Client: How does a nanobody grip a surface where greasy side chains sit right beside acidic ones? My target is a carrier domain-containing protein from unclassified Acidobacteriota.

Target sequence: MSSIEIEERVIAAIKKNGRLDSVPVGLDTTFDELKLESLAIICTVFDLEDTFNITIPDDAARNMRCVRDVVDGVAFLIASTPGLSVEGRN

Starting nanobody: DVQLVESGGGLVQPGGSLRLSCAASESISYLKRMAWYRQGPGEQRELVAVIARNGGPFYADSVKGRFTISRDNAKNMVYLLMSNLRPEDTAVYYCNRFKGEPWGQGTQVTVSS

In silico complex, binder last:
């Protein structure tokens, strides 16, 4: 999975959970700038866990502050858990 | 399909407490995430709290520090303990899988003096 593909999916998840369809979002955009409350961030994390079949530790999720934090975390976990696949329901 | 039945709502004064219960028709231990939502008068349904199988809980900022979600897998129950209730907490409360369907009837919580 390329870094640009990860970035695109992360931004889409953020816009979906933050209802930010018309707001520009880039890698260095902070969640404070987007006025996202913590639960919207956590919902985004849950969507990404399901999309990429990864598990994002709670501490890591709670410490994410900007789009880049999420992209970097997802990329790291994908690289760290190759072949991990969970065929299951939510 | 898992059927979920909410109960425990009622009329309570500001500052009061209620415990909502959610009974599942079958085992919930394998479900990744269970949640409480609420819908106030004229409002869209909003997520209030979520508890993951191996993580959480997480709360909306408006209820953080006042509400506690928990699950009892042996009893197939999910709970929402609500403390220091305010009039703005007035809503129908729903239990579901995170982003799940269909929705049950919910349980009405009314906070009024």
């Amino acid at each position: 999975m390329s870094s640009i593909e990860i970035e695109e999916r992360v931004i889409a998840a953020i816009k979906k959970n933050g209802r930010l369809d018309s707001v520009p979002v880039g890698l260095d955009t902070t969640f404070d700038e987007l006025k996202l409350e913590s639960l919207a961030i956590i919902c985004t994390v849950f969507d990404l866990e399901d999309t990429f079949n990864i598990t994002i530790p709670d501490d890591a999720a709670r410490n994410m502050r900007c789009v880049r934090d999420v992209v970097d975390g997802v990329a790291f976990l994908i690289a760290s858990t190759p072949g991990l696949s969970v065929e299951g329901r939510n | 399909d898992v059927q979920l039945v909410e109960s425990g709502g009622g009329l309570v004064q500001p500052g009061g407490s209620l415990r909502l219960s959610c009974a599942a028709s079958e085992s919930i231990s394998y479900l990744k995430r269970m949640a409480w939502y609420r819908q106030g008068p004229g409002e869209q349904r909003e997520l209030v709290a979520v508890i993951a199988r191996n993580g959480g809980p997480f709360y909306a900022d408006s209820v953080k520090g006042r509400f506690t979600i928990s699950r009892d897998n042996a009893k197939n129950m999910v709970y929402l303990l609500m403390s220091n209730l305010r009039p703005e907490d007035t809503a129908v409360y729903y239990c579901n899988r995170f982003k799940g369907e269909p929705w049950g009837q919910g349980t009405q919580v009314t906070v009024s003096s």

Consultant: It has to cover the greasy part without burying charges unpartnered. The site is mostly helical, with the target's Leu39, Ile42, Cys43 and Phe46 alongside its acidic Asp47, Glu49, Asp50 and Asp58. Numbering runs sequentially along each chain, without an antibody scheme. Every structure here is a model, and every binding outcome is predicted rather than measured.

Client: The first candidate is R33I. The binder's Arg33, in CDR1, rests on the target's Phe46 and forms salt bridges with Glu49 and Asp50. What happens?

Consultant: It comes out far behind the start in the prediction, with no reliable pose. Isoleucine cannot pair with either acid, which probably removes an anchor.

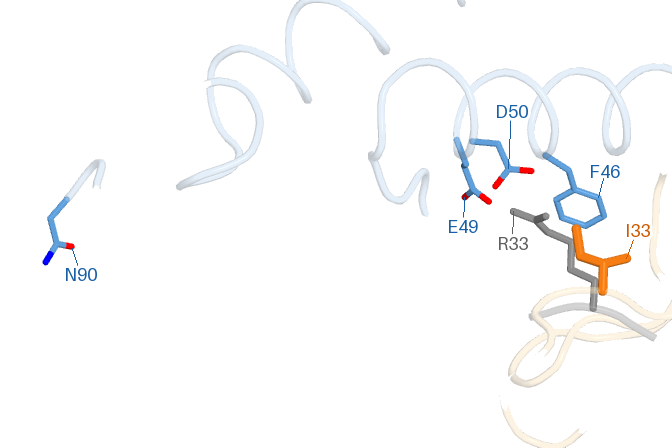
R33I near the target's Phe46, Glu49 and Asp50, with the old side chain gray, the new one orange and target residues blue. Here and below, any dashes link polar atoms that lie close in one sampled model; the text goes by what most predictions agree on, which may be fewer bonds.

Client: What about Y59V in CDR2? That tyrosine only grazes the target's Ser38 and Leu39.

Consultant: The prediction puts it ahead, so it becomes the current lead. Valine just brushes Leu39, but the binder's Ala60 now packs there, its Asp61 bonds to the target's Ser38 backbone, and its Lys32 meets the target's Gly88. A smaller side chain may let its neighbors settle closer.

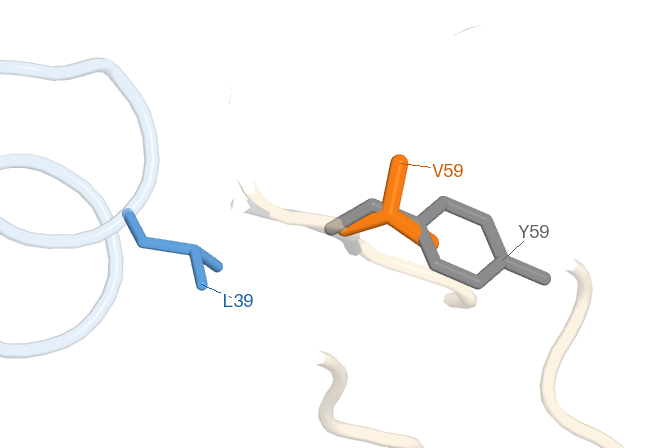
Y59V beside the target's Leu39.

Client: And G55D+F58Y, both in CDR2? The binder's Gly55 hardly meets the target's Asp58, while its Phe58 lies against Ile42, Phe46, Asp58 and Arg62.

Consultant: This pair comes out behind the current lead. Tyrosine hydrogen-bonds to the target's Asp58, but the new aspartate presses against that same acid, and the binder's Gly56 loses its backbone bond to it. Repulsion is plausible, though neither swap is isolated.

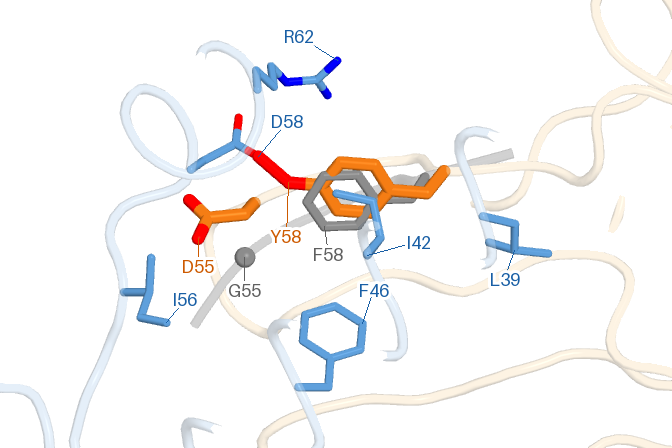
G55D+F58Y with the target's Ile42, Phe46, Asp58 and Arg62.

Client: How does P57A fare? This CDR2 proline hydrogen-bonds through its backbone to the target's Arg62.

Consultant: It falls behind in the prediction. Alanine scarcely reaches Arg62, and the binder's Gly56 and Ala52 lose their contacts with the target's Asp58 and Phe46, respectively. Proline's rigid ring may hold the loop in shape.

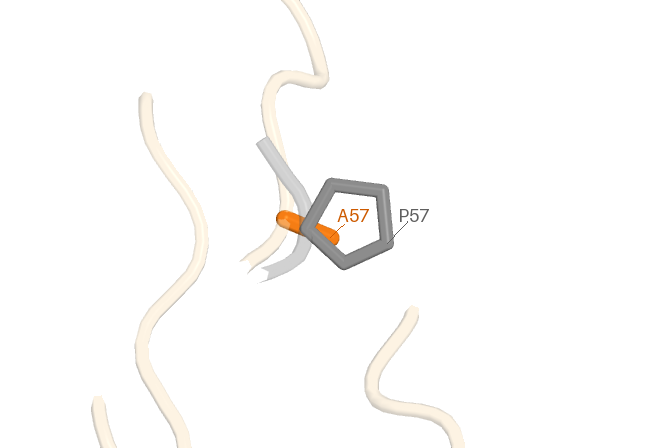
P57A, with no target residue close enough to draw.

Client: Take R33Y. In the current lead, Arg33 bonds to the target's Phe46 backbone, besides packing on that residue and pairing with both acids.

Consultant: That candidate lands far behind. The pose shifts, with tyrosine packing on the target's Ile42 and Phe46 and hydrogen-bonding to Glu49, while the binder's Lys32 trades Asp50 for Glu49. A neutral hydroxyl seems a poor substitute for arginine's paired salt bridges.

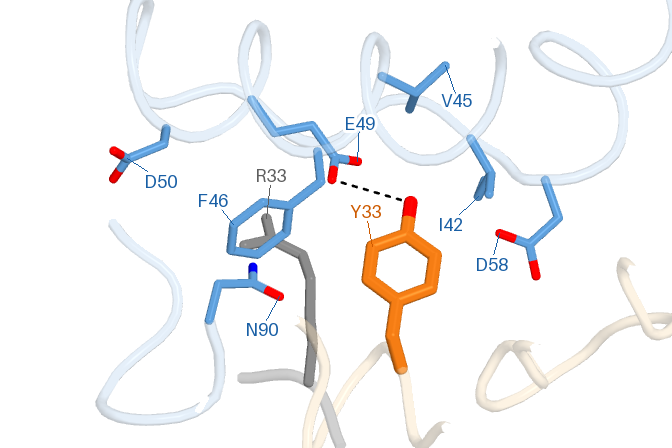
R33Y among the target's Ile42, Phe46, Glu49 and Asp50.

Client: What of K32R+A52Y? Lys32 in CDR1 pairs with the target's Asp50 and lies along its tail, Gly88 to Asn90. Ala52 in CDR2 touches the target's Phe46.

Consultant: Together they come out far behind in the prediction. The binder shifts, arginine pairs with Glu49 instead, and tyrosine contacts the target's Ile42, Phe46 and Asp58. The binder's Phe58 loses Phe46, perhaps crowded out by the new ring, but either swap could be responsible.

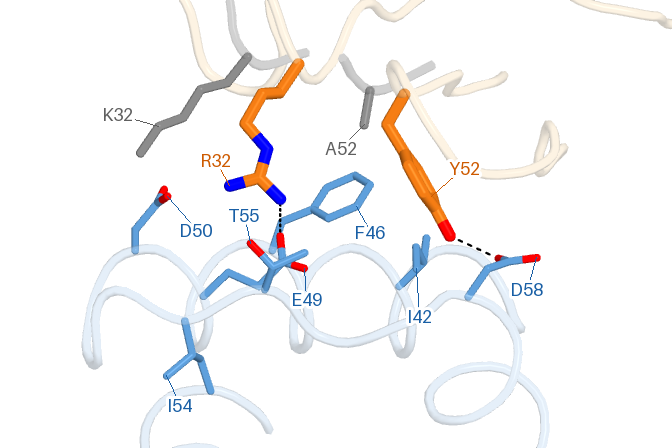
K32R+A52Y with the target's Ile42, Phe46, Glu49, Asp50 and Asp58.

Client: Suppose the swap is P57I, at the proline whose backbone bonds to the target's Arg62.

Consultant: The prediction leaves it far behind. That bond survives, although the binder's Ala52 comes off the target's Phe46. The contacts hardly explain so large a drop, but proline's constraint on the loop may again matter.

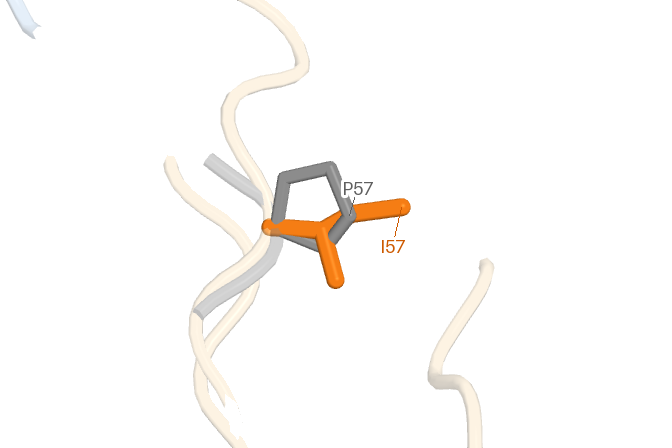
P57I, with no target residue near enough to appear.

Client: How about F58M, replacing the ring that spans the target's Ile42, Phe46, Asp58 and Arg62?

Consultant: It comes out far behind the current lead. Methionine packs only on Ser38 and Ile42, and the binder's Asp61 loses its bond to the Ser38 backbone. The flexible chain seems to give up contacts without supplying a polar bond in return.

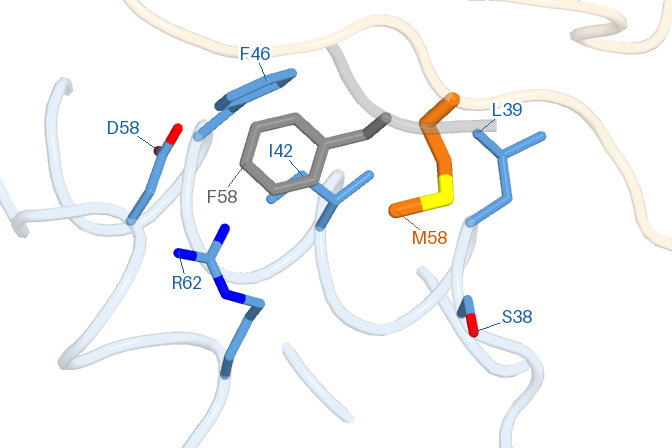
F58M near the target's Ser38, Ile42, Phe46 and Arg62.

Client: And R33T, where arginine holds the target's Phe46, Glu49 and Asp50?

Consultant: Far behind in the prediction, and no trustworthy pose emerges. Threonine is polar, but presumably lacks the reach and charge that those acids call for.

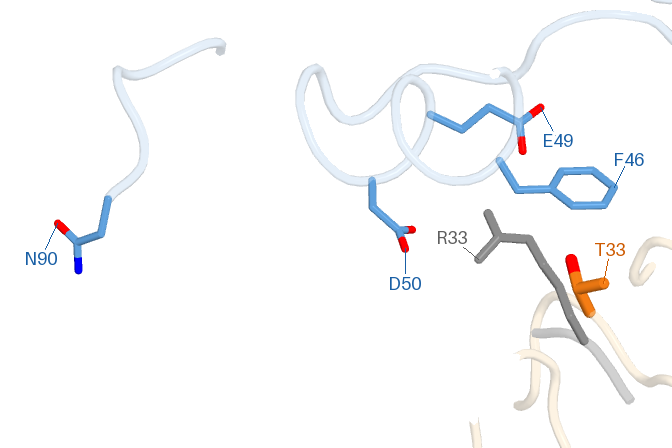
R33T with the target's Phe46, Glu49 and Asp50.

Client: What does V59F do? The valine makes only glancing contact with the target's Leu39.

Consultant: It slips behind the current lead. Phenylalanine merely skims Ser38 and Leu39, while the binder's Ala60 leaves Leu39 and its Ala52 leaves Phe46. As with the original tyrosine, a ring here may hinder the neighbors' packing.

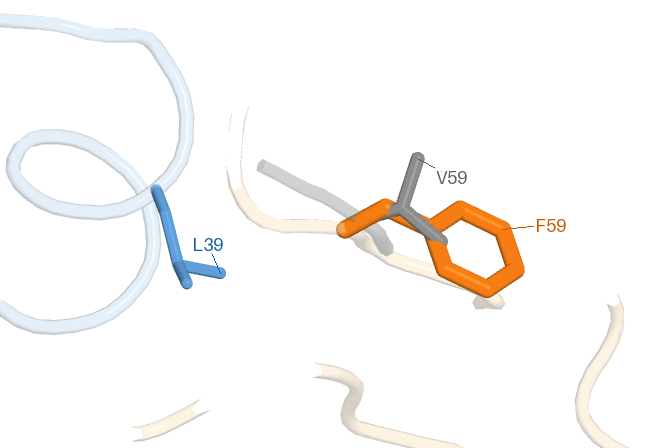
V59F next to the target's Leu39.

Client: Consider Y30G+F98Y. Tyr30 in CDR1 has no consistent contact, and Phe98 in CDR3 sits on the target's Cys43 and Phe46.

Consultant: This candidate comes out ahead in the prediction, and both swaps carry forward in the current lead. Gly30 makes a backbone-to-backbone hydrogen bond with the target's Arg89. Tyr98 keeps the ring's packing and adds hydrogen bonds to the target's Asp47 and Cys43 backbone. Tyrosine plausibly suits this border between greasy and acidic surface, but the credit cannot be divided.

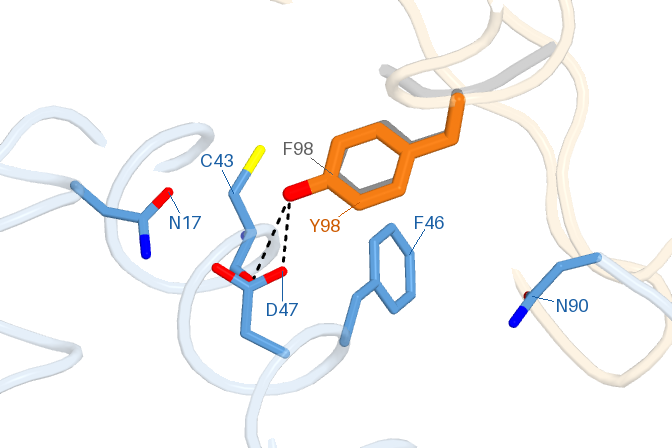
F98Y with the target's Cys43, Phe46 and Asp47.

Client: What about A52L, at the alanine touching the target's Phe46?

Consultant: The prediction places it behind. Leucine still packs only on Phe46, while the binder's Lys32 loses the target's Arg89 and its Asp61 loses the Ser38 backbone bond. Extra bulk may nudge the binder out of place.

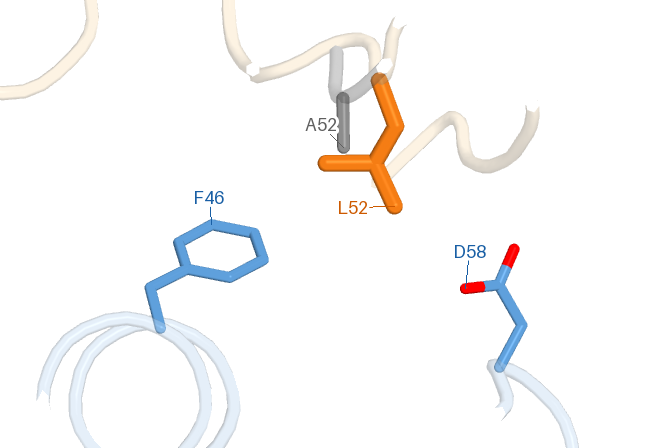
A52L near the target's Phe46 and Asp58.

Client: And R33Y+A52V? Both original residues rest on the target's Phe46, and the arginine also pairs with Glu49 and Asp50.

Consultant: They come out far behind. Both replacements touch Phe46, but the salt bridges from position 33 are gone. R33Y alone trailed heavily on an earlier lead, so it may be enough to explain this, leaving valine's effect unclear.

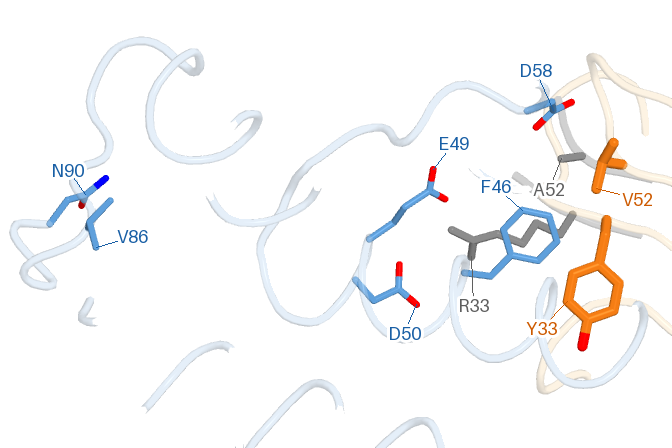
R33Y+A52V with the target's Phe46, Glu49, Asp50 and Asp58.

Client: How does F58T do? The binder's Phe58 now packs against the target's Ile42, Phe46 and Arg62.

Consultant: It moves ahead in the prediction and becomes the current lead. Threonine packs on Ser38, Leu39 and Ile42 and hydrogen-bonds to Arg62. The binder's Val50 gains Leu39 as Ala60 loses it, and its Asp61 exchanges bonds to Ser38 for a backbone bond to Glu37. Like methionine, threonine gives up Phe46, so its compact shape and bond to Arg62 may make the difference.

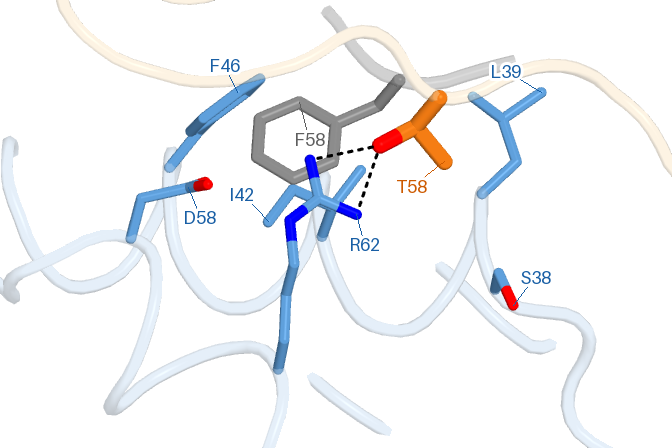
F58T among the target's Ser38, Leu39, Ile42 and Arg62.

Client: What happens with R33K, at the arginine that engages the target's Phe46, Glu49 and Asp50?

Consultant: It comes out far behind in the prediction. Lysine reproduces all those contacts, though the binder's Lys32 loses its salt bridge to Asp50. Charge alone seems insufficient. Arginine's flat, branched tip may organize this cluster better, but the contacts explain the drop only partly.

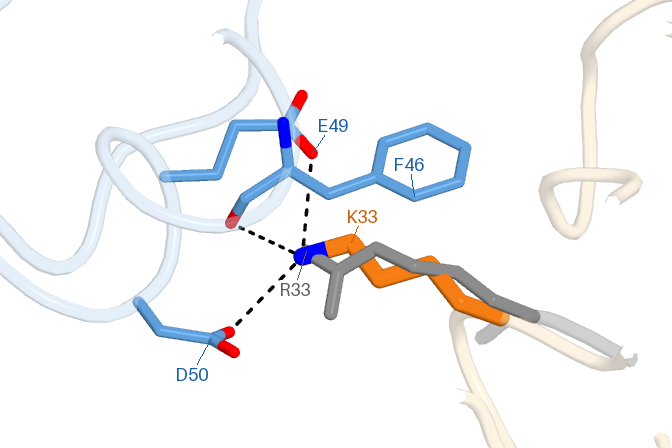
R33K facing the target's Phe46, Glu49 and Asp50.

Client: And Y98R? That tyrosine covers the target's Cys43 and Phe46 and hydrogen-bonds to Asp47.

Consultant: The prediction has it far behind. Arginine touches Cys43 and forms a salt bridge with Asp47, but abandons Phe46, and the binder's Lys99 loses its own bridge to Asp47. Ring packing appears to be sacrificed for a charge pair the binder already had.

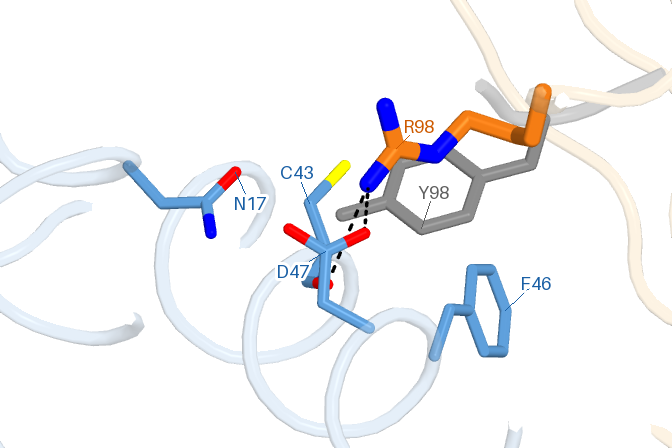
Y98R with the target's Cys43, Phe46 and Asp47, the old binder overlaid on the new pose.

Client: What about R33L, replacing the arginine that lies on the target's Phe46 and bridges to Glu49 and Asp50?

Consultant: This one comes out far behind the current lead. Leucine keeps only the Phe46 packing, while the binder's Val50 and Ala52 lose theirs and its Lys32 switches from Asp50 to Glu49. Greasy contact apparently cannot replace arginine's polar network.

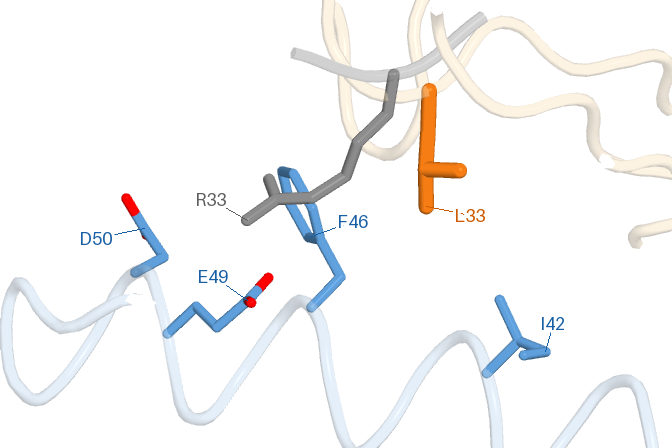
R33L near the target's Phe46, Glu49 and Asp50.

Client: How does G56F fare? This CDR2 glycine's backbone bonds to the target's Asp58 and Arg62.

Consultant: It falls behind in the prediction. Phenylalanine only skims those residues, and although the binder's Asn54 picks up a bond to Asp58, its Ala52 loses Phe46. Glycine probably allows a close approach or backbone turn that a bulky residue cannot.

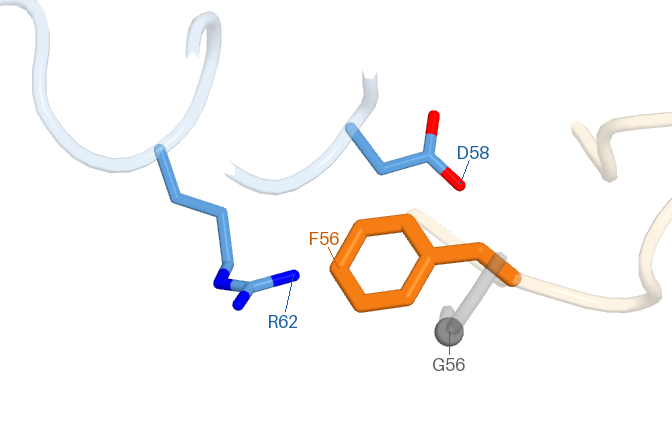
G56F beside the target's Asp58 and Arg62.

Client: Which design is best overall?

Consultant: The one carrying Y30G+F58T+Y59V+F98Y. It comes out far ahead of the start in the prediction, with a confidently modeled interface, though whether it really binds is unknown.

Final nanobody: DVQLVESGGGLVQPGGSLRLSCAASESISGLKRMAWYRQGPGEQRELVAVIARNGGPTVADSVKGRFTISRDNAKNMVYLLMSNLRPEDTAVYYCNRYKGEPWGQGTQVTVSS

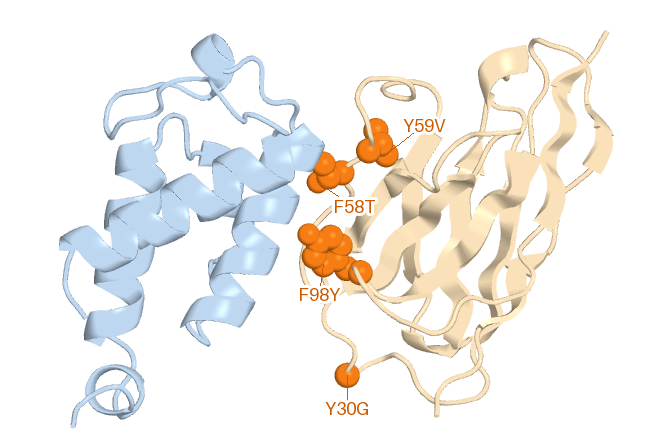
The whole final complex, with the target pale blue, the binder pale orange and side chains that differ from the start as orange spheres.

Client: So what does this target want from a binder?

Consultant: The predictions favor arginine at binder position 33, lying on the target's Phe46 and pairing with Glu49 and Asp50. Every replacement tried, even lysine, falls far behind. The binder's Lys32 and Lys99 add salt bridges to Asp50 and Asp47, while its Leu47, Val50 and Ala52 cover the target's Leu39 and Phe46. Position 98 suits an aromatic ring over Cys43 and Phe46, with tyrosine also reaching Asp47, though its benefit is only seen together with Gly30.

In CDR2, they favor compact residues: alanine at 52, glycine at 56 and proline at 57 for backbone bonding and probably loop shape, threonine at 58 to combine packing with a bond to the target's Arg62, and valine at 59. They argue against bulk at 52, 56 and 59, methionine at 58, arginine at 98 and, more tentatively, an acid facing the target's Asp58.